Biochemist: The target is the KH-like domain of the GTPase Der from Citrifermentans bemidjiense: KRVTTGELNRVFTQAVDENHAPLSAGRRVKFYFATQVAVKPPSFVVFTNCPEGIHFSYERYIMNRFREAFGFNGTPLKLIFRGRD

The starting binder is a nanobody, numbered sequentially rather than by an antibody scheme: QVQLQESGGGLVQPGGSLRLSCAASGRLFSNAVMSWFRQAPGKEREFVAVAVSSDGRTFYADSVQGRFTVSRDDAKNTVYLQMNSLKPEDTAVYYCAIYDLLSADDLRAYWGQGTQVTVSA

In silico complex, binder last:
Amino acid sequence: KRVTTGELNRVFTQAVDENHAPLSAGRRVKFYFATQVAVKPPSFVVFTNCPEGIHFSYERYIMNRFREAFGFNGTPLKLIFRGRD
Amino acid sequence: QVQLQESGGGLVQPGGSLRLSCAASGRLFSNAVMSWFRQAPGKEREFVAVAVSSDGRTFYADSVQGRFTVSRDDAKNTVYLQMNSLKPEDTAVYYCAIYDLLSADDLRAYWGQGTQVTVSA
Repeated sequence: KRVTTGELNRVFTQAVDENHAPLSAGRRVKFYFATQVAVKPPSFVVFTNCPEGIHFSYERYIMNRFREAFGFNGTPLKLIFRGRD
Repeated sequence: QVQLQESGGGLVQPGGSLRLSCAASGRLFSNAVMSWFRQAPGKEREFVAVAVSSDGRTFYADSVQGRFTVSRDDAKNTVYLQMNSLKPEDTAVYYCAIYDLLSADDLRAYWGQGTQVTVSA
């Protein structure tokens, strides 16, 4: 199932506002936008200034918010953080 | 290898309009994500707009919503940014970024060198 870019980013922005990502090596983690890149399995790319600094537990937090919002409970998802490069 | 070239920047008065273009050389997959970022002096590069496909799936930063329109012409491998009602705070170097999505695990990012937009009286 494919989620629209608008819905995805609304849910993503709300999730980040409710629980901000921790600093990574003293740097503020900034998220630019998210997009869905595949459907089998549903796969999402989140663009950020600090892809290597996203804590494993924060990644799970975002994945759970996507599952709850879009009805992917019990579905394997892929969540990928990518930087500028 | 994909190379990007932005054009259409310049000096414009507040309230004016500009249309930026970003042409890609080389072959992109049909599911490429085409986007615009900008960087003002002394600030971090920030997201402006993204076009996921030519069927109207787009997303905008809050600061430009309603004033900017992103579009794409897949036959020309070109993404456009129509900027209306420009404000001095829109002054920045505007960068085209294209993400070529081969698979969920194989994503290539391409960036242009930027085009300057200056909004001042």

What does the site look like?

Structural biologist: It spans a target helix carrying T5, G6 and N9, strands carrying F33, T35, V37, V45, F47 and I80, and loop residues including R84 and D85. Every structure and binding outcome here is computed; none is measured. The starting nanobody has no reliable predicted pose.

Biochemist: Does Y99→F, in the binder's CDR3, match, exceed or fall short of the starting design's predicted binding?

Structural biologist: It roughly matches it. The mutant does adopt a pose, with its ring against target F33 and F47, but the starting design remains the parent.

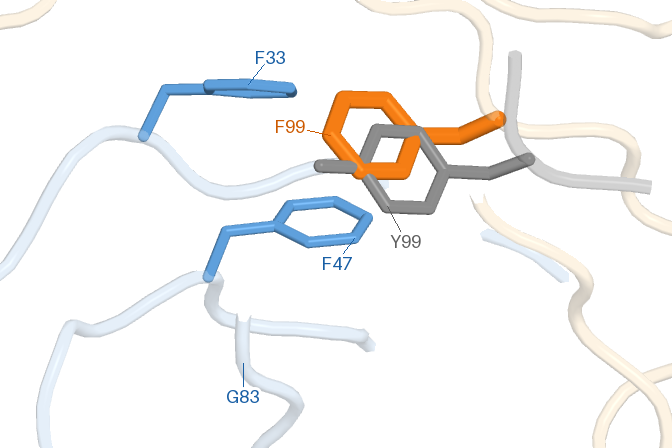
Y99→F near target F33, F47 and G83, with the old side chain gray, the new one orange and target residues blue. Here and below, any dashes link polar atoms that lie close in one sampled model; a bond that most other predictions lack is treated as absent in the text.

Biochemist: Could R57→P + Y99→F, which also changes CDR2, boost predicted binding?

Structural biologist: No, it likely reduces it, and no dependable pose emerges. Since Y99→F alone is neutral, the proline is the suspect, perhaps because it constrains the loop's backbone.

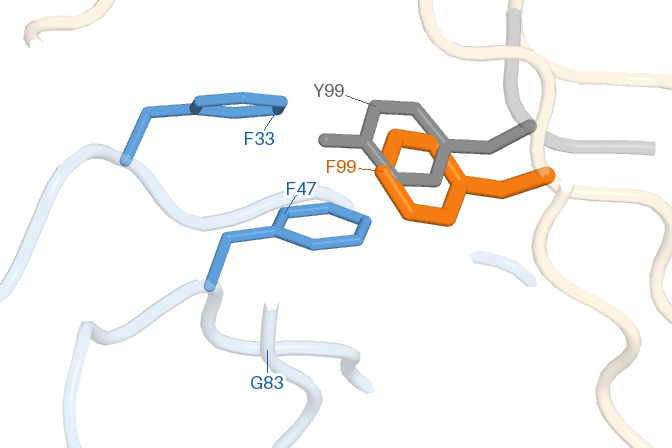
Y99→F in the double mutant, beside target F33, F47 and G83.

Biochemist: How does V33→P + L101→I, in CDR1 and CDR3, affect the computed favorability of binding?

Structural biologist: It goes down. Neither parent nor mutant docks convincingly, so contacts cannot explain why.

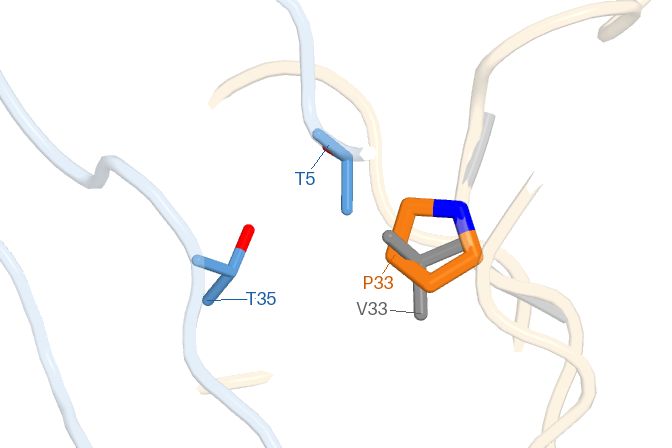
V33→P near target T5 and T35, with the old binder laid onto the new pose.

Biochemist: Would V33→N make the binder better?

Structural biologist: Probably not; the prediction is worse. A polar amide replaces a hydrophobic side chain, but there is again no trustworthy pose to interpret.

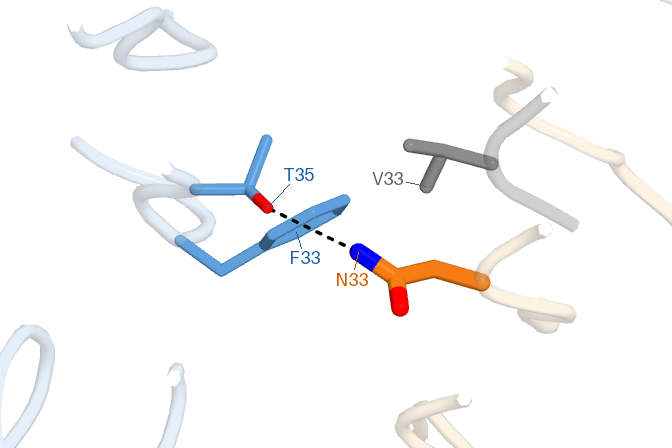
V33→N beside target F33 and T35.

Biochemist: Where does A104→V + L107→I, both in CDR3, stand against the parent?

Structural biologist: Its predicted binding far exceeds the parent's, and a defined interface appears. Binder V104 packs against target S43, K78 and I80. Binder I107 meets target V45 and R82, with a backbone hydrogen bond to R82. Branched hydrophobic side chains plausibly suit this strand surface, though neither substitution can take the credit alone. This becomes the parent.

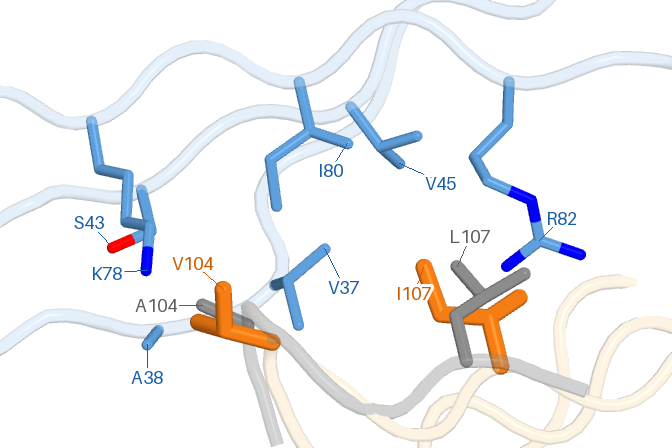
A104→V + L107→I among target V37, S43, V45, K78, I80 and R82.

Biochemist: Could T58→I + A109→E, in CDR2 and CDR3, strengthen modelled binding?

Structural biologist: No, it likely weakens it. Binder 58 gives up its faint contact with target G6, and 109 shifts from target D85 to G83, possibly because the two carboxylates repel. Binder F37 and R45 both lose target R84, while binder R57 leaves target T4 and approaches the like-charged R2.

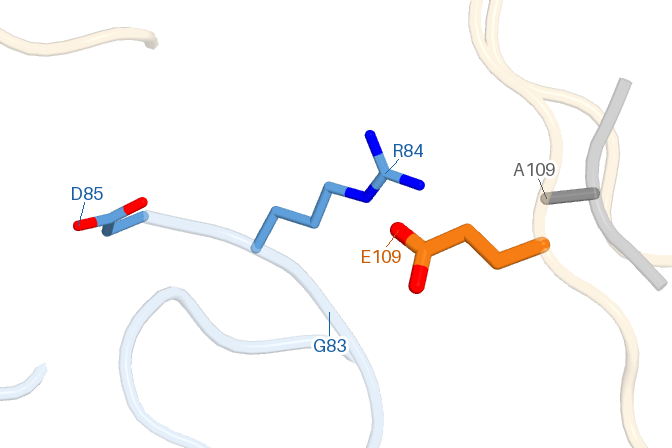
A109→E beside target G83, R84 and D85.

Biochemist: What does Y99→P do to the computed favorability of binding?

Structural biologist: It drops sharply, and the pose becomes uncertain. In the parent, Y99 lies against target F33, F47 and R84 and hydrogen-bonds to the R84 backbone. Proline offers neither aromatic ring nor hydroxyl, and may also distort CDR3.

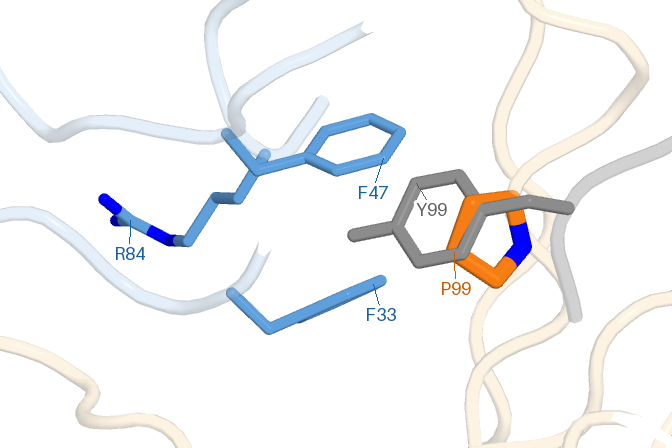
Y99→P laid onto the parent's pose, with target F33, F47 and R84.

Biochemist: Would V104→I + A109→K improve the binder?

Structural biologist: Probably not; it is predicted to be far worse, with no settled pose. The parent's V104 rests on target S43, K78 and I80, and its A109 on target D85. Lysine might seem a good partner for that aspartate, but target R82 and R84 are nearby too. Either substitution could be responsible.

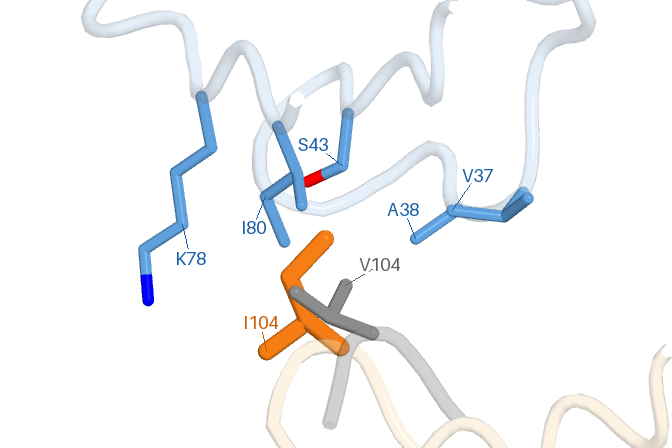
V104→I near target V37, S43, K78 and I80.

Biochemist: Does F59→V + A109→V hold, raise or lower predicted binding?

Structural biologist: It lowers it greatly, and the docking is no longer reliable. Binder F59, in CDR2, spans target N9 and F33, a reach valine probably lacks. Valine at 109 also adds bulk beside target D85, so the blame may be shared.

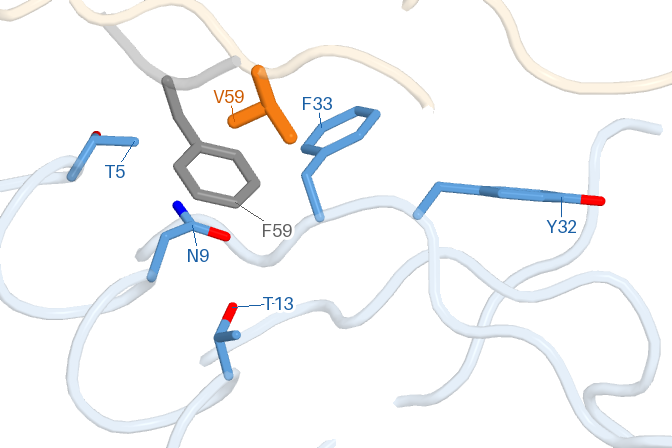
F59→V with target T5, N9, T13, Y32 and F33.

Biochemist: Could R57→I + I107→V raise predicted affinity?

Structural biologist: No, it likely falls. Binder 57 trades packing on target T4 for a graze of G6. The shorter V107 only brushes target V45, F47 and R82, without the backbone hydrogen bond. Binder Y99 also loses target F33, and binder V104 loses target K78, suggesting a generally looser fit.

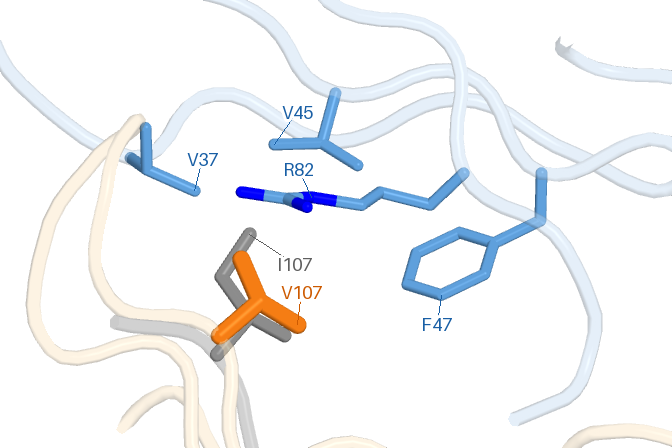
I107→V beside target V37, V45, F47 and R82.

Biochemist: How does the computed favorability of binding respond to R57→Y + Y99→Q?

Structural biologist: It falls steeply, leaving no credible pose. Glutamine can form hydrogen bonds but cannot reproduce the ring's packing on target F33 and F47. The arginine that touches target T4 is gone too, so the effects are entangled.

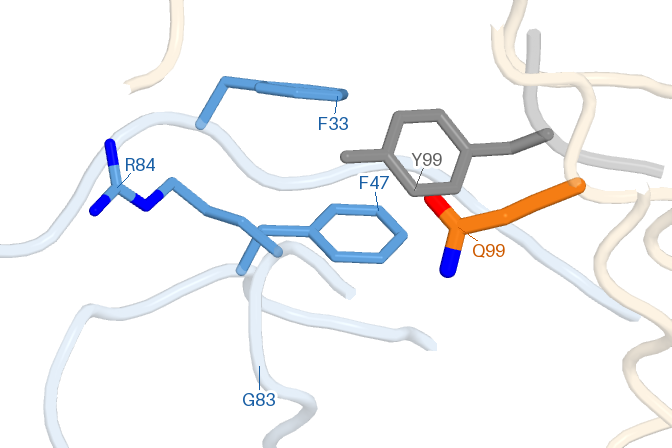
Y99→Q near target F33, F47, G83 and R84.

Biochemist: Would S103→F + I107→W, both in CDR3, make a better binder?

Structural biologist: Probably not; the prediction is much worse and the pose unresolved. In the parent, S103 just skims target V37, while I107 fits against target V45 and R82. Two large rings may be more than that space accepts.

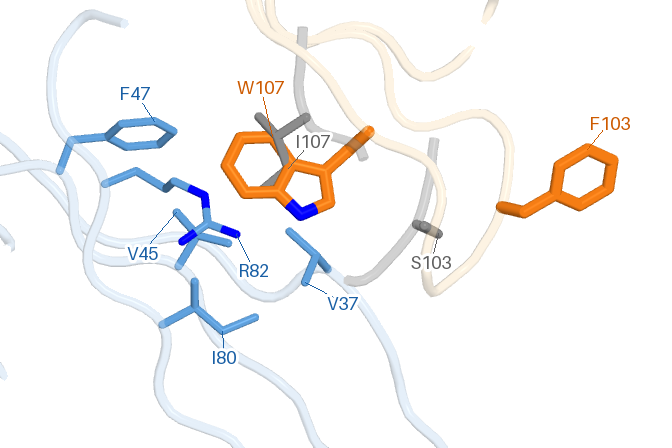
S103→F + I107→W among target V37, V45, F47, I80 and R82.

Biochemist: How does L101→I + I107→H compare with the parent?

Structural biologist: Its predicted binding falls far short, without a dependable pose. Isoleucine changes the branching of the side chain that meets target V37, and histidine brings a polar ring to hydrophobic target V45. Either could spoil the packing.

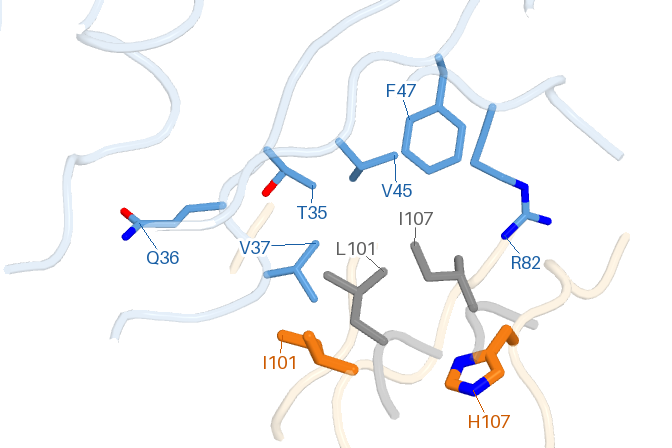
L101→I + I107→H laid onto the parent's pose, near target T35, V37, V45, F47 and R82.

Biochemist: Could L101→Y + V104→F boost modelled binding?

Structural biologist: No, it likely stays level. Binder Y101 keeps the contact with target V37, and binder F104 adds V37 to target S43, K78 and I80. Meanwhile binder R57 leaves target T4 and nears the positive R2. These positions seem to accept rings, but the parent stays.

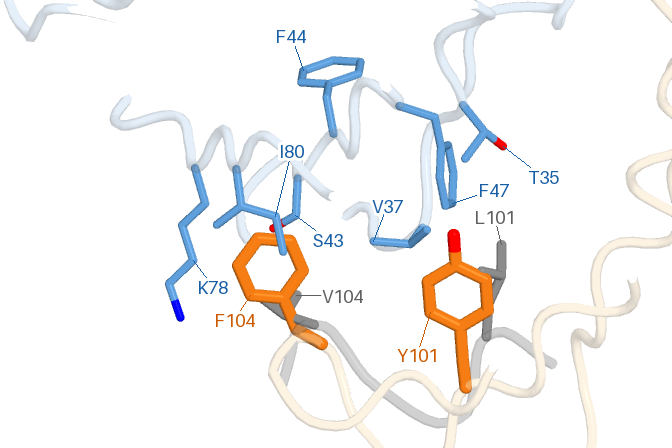
L101→Y + V104→F with target T35, V37, S43, F47, K78 and I80.

Biochemist: How is the computed favorability of binding affected by V52→F, in CDR2?

Structural biologist: It goes up. Valine reaches only target T5, whereas phenylalanine also packs against F33 and T35, apparently bridging helix and strand. Binder I107 gains target F47, although binder R57 loses target T4 and binder V104 loses target K78. The substitution is carried forward.

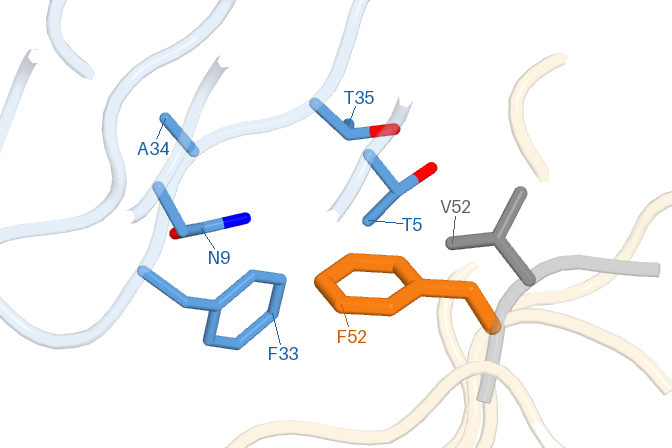
V52→F among target T5, N9, F33, A34 and T35.

Biochemist: Would V33→A + A109→S improve on that parent?

Structural biologist: Probably, yes; it is predicted to bind better. Binder A33 still packs on target F33, while binder S109 swaps alanine's packing on target D85 for light contact with R82, R84 and D85. Binder R57 regains target T4, and binder L101 picks up target T35. A smaller residue at 33 may let the neighboring loops settle, but the substitutions are not separated. Both enter the parent.

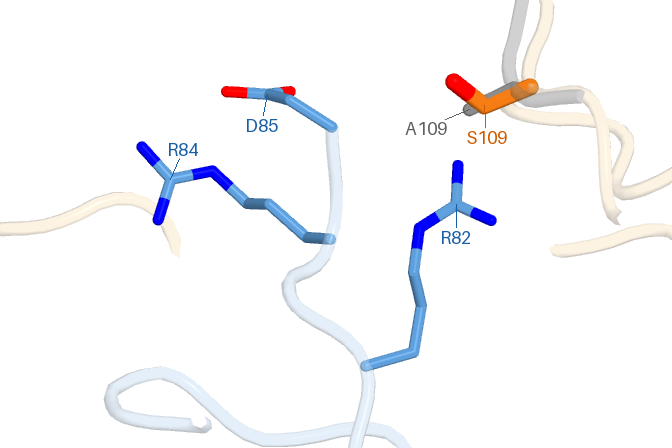
A109→S beside target R82, R84 and D85.

Biochemist: Does S109→F retain, exceed or fall short of the parent's predicted binding?

Structural biologist: It falls far short. The ring packs on target R84 and D85, which serine merely grazes. However, binder I107 loses its backbone hydrogen bond to target R82, and binder W111 loses its hydrogen bond to target D85. Bulk here probably displaces the neighbors, consistent with every mutant carrying something larger than serine at 109 faring worse.

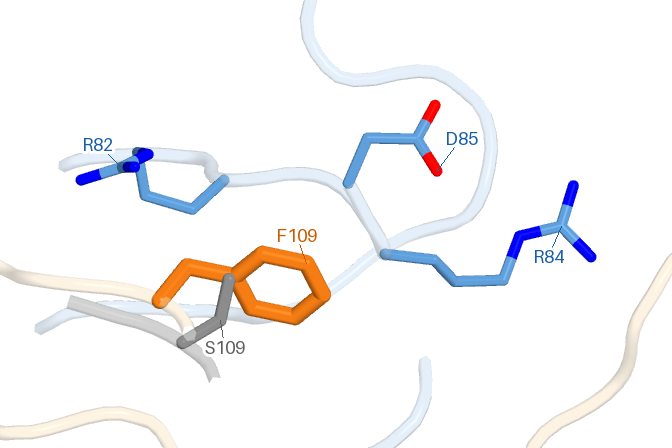
S109→F against target R82, R84 and D85.

Biochemist: Could R57→Y alone strengthen predicted binding?

Structural biologist: No, it likely reduces it. Binder 57 moves from target T4 onto T5, G6 and N9. Binder V104 regains target K78, and binder D105 forms a salt bridge with that lysine. But binder D55 loses its packing on target T5, binder L101 leaves target V37, and binder W111 loses its bond to target D85. The new contacts seem to cost more useful ones.

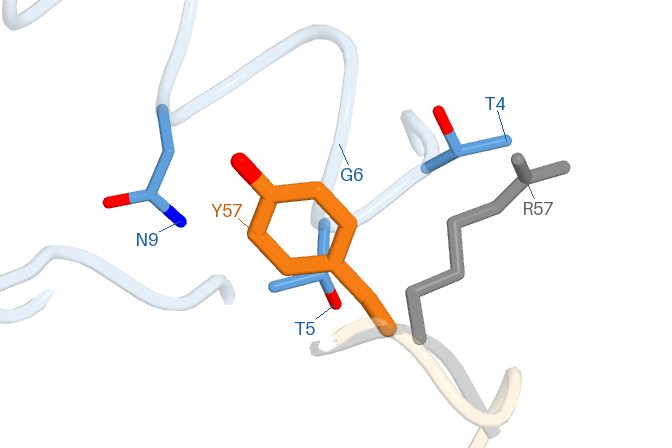
R57→Y near target T4, T5, G6 and N9.

Biochemist: What happens to the computed favorability of binding with R57→S + Y99→F?

Structural biologist: It goes down. Binder S57 leaves target T4 and only brushes T5 and G6. Binder F99 keeps target F33, F47 and R84 but, lacking the hydroxyl, loses the hydrogen bond to the R84 backbone, which binder S109 now engages. Also lost are the packing of binder F37 on target R84, that of binder D55 on target T5, and binder W111's bond to target D85. Neither substitution is isolated on this parent.

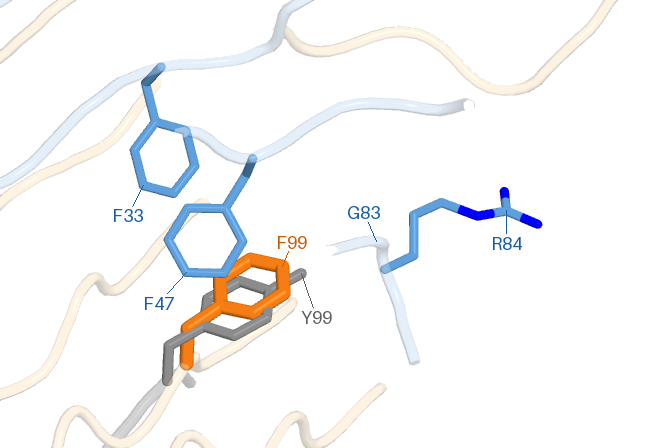
Y99→F beside target F33, F47, G83 and R84.

Biochemist: Which design comes out best overall?

Structural biologist: The one carrying V33→A + V52→F + A104→V + L107→I + A109→S. It has a confident modelled interface and is predicted to bind far better than the start: QVQLQESGGGLVQPGGSLRLSCAASGRLFSNAAMSWFRQAPGKEREFVAVAFSSDGRTFYADSVQGRFTVSRDDAKNTVYLQMNSLKPEDTAVYYCAIYDLLSVDDIRSYWGQGTQVTVSA

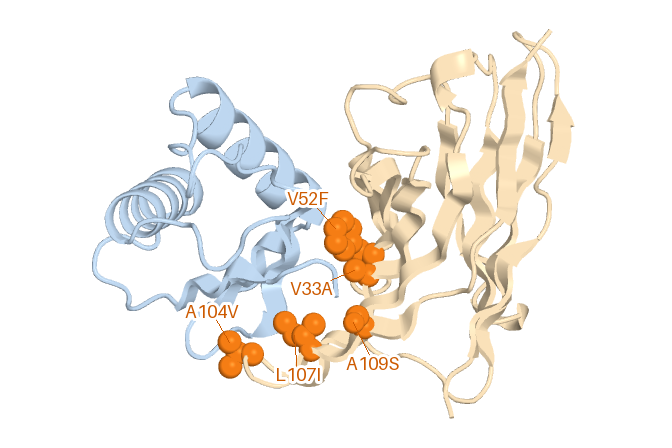
The final complex, with the target pale blue, the binder pale orange and side chains that differ from the start as orange spheres.

Biochemist: So what does this target want from a binder?

Structural biologist: The predictions favor hydrophobic cover around target F33, supplied by binder A33, F47, V50, F52, F59 and Y99. An aromatic ring at 52 is preferred to valine, and tyrosine at 99 offers both packing and a hydrogen bond to the target's R84 backbone.

Along the strands, they favor binder L101 on target T35 and V37, binder V104 on target V37 and I80, and isoleucine at 107 on target V45, F47 and R82. Rings look tolerable at 101 and 104 together, without benefit.

At the edges, binder D55 hydrogen-bonds to target T5 and binder R57 rests on target T4. The binder's framework contributes too: F37 packs on target Y32 and R84, E44 forms a salt bridge with target R27, and W111 hydrogen-bonds to target R84 and D85. A small residue at binder 109 appears to leave room for the bonds to that target loop.

The predictions argue against bulk at 109, losing the ring at 99 and replacing R57, and more tentatively against changing F59 or I107, which are altered only in double mutants. Added packing is not favored when it costs the hydrogen bonds around it.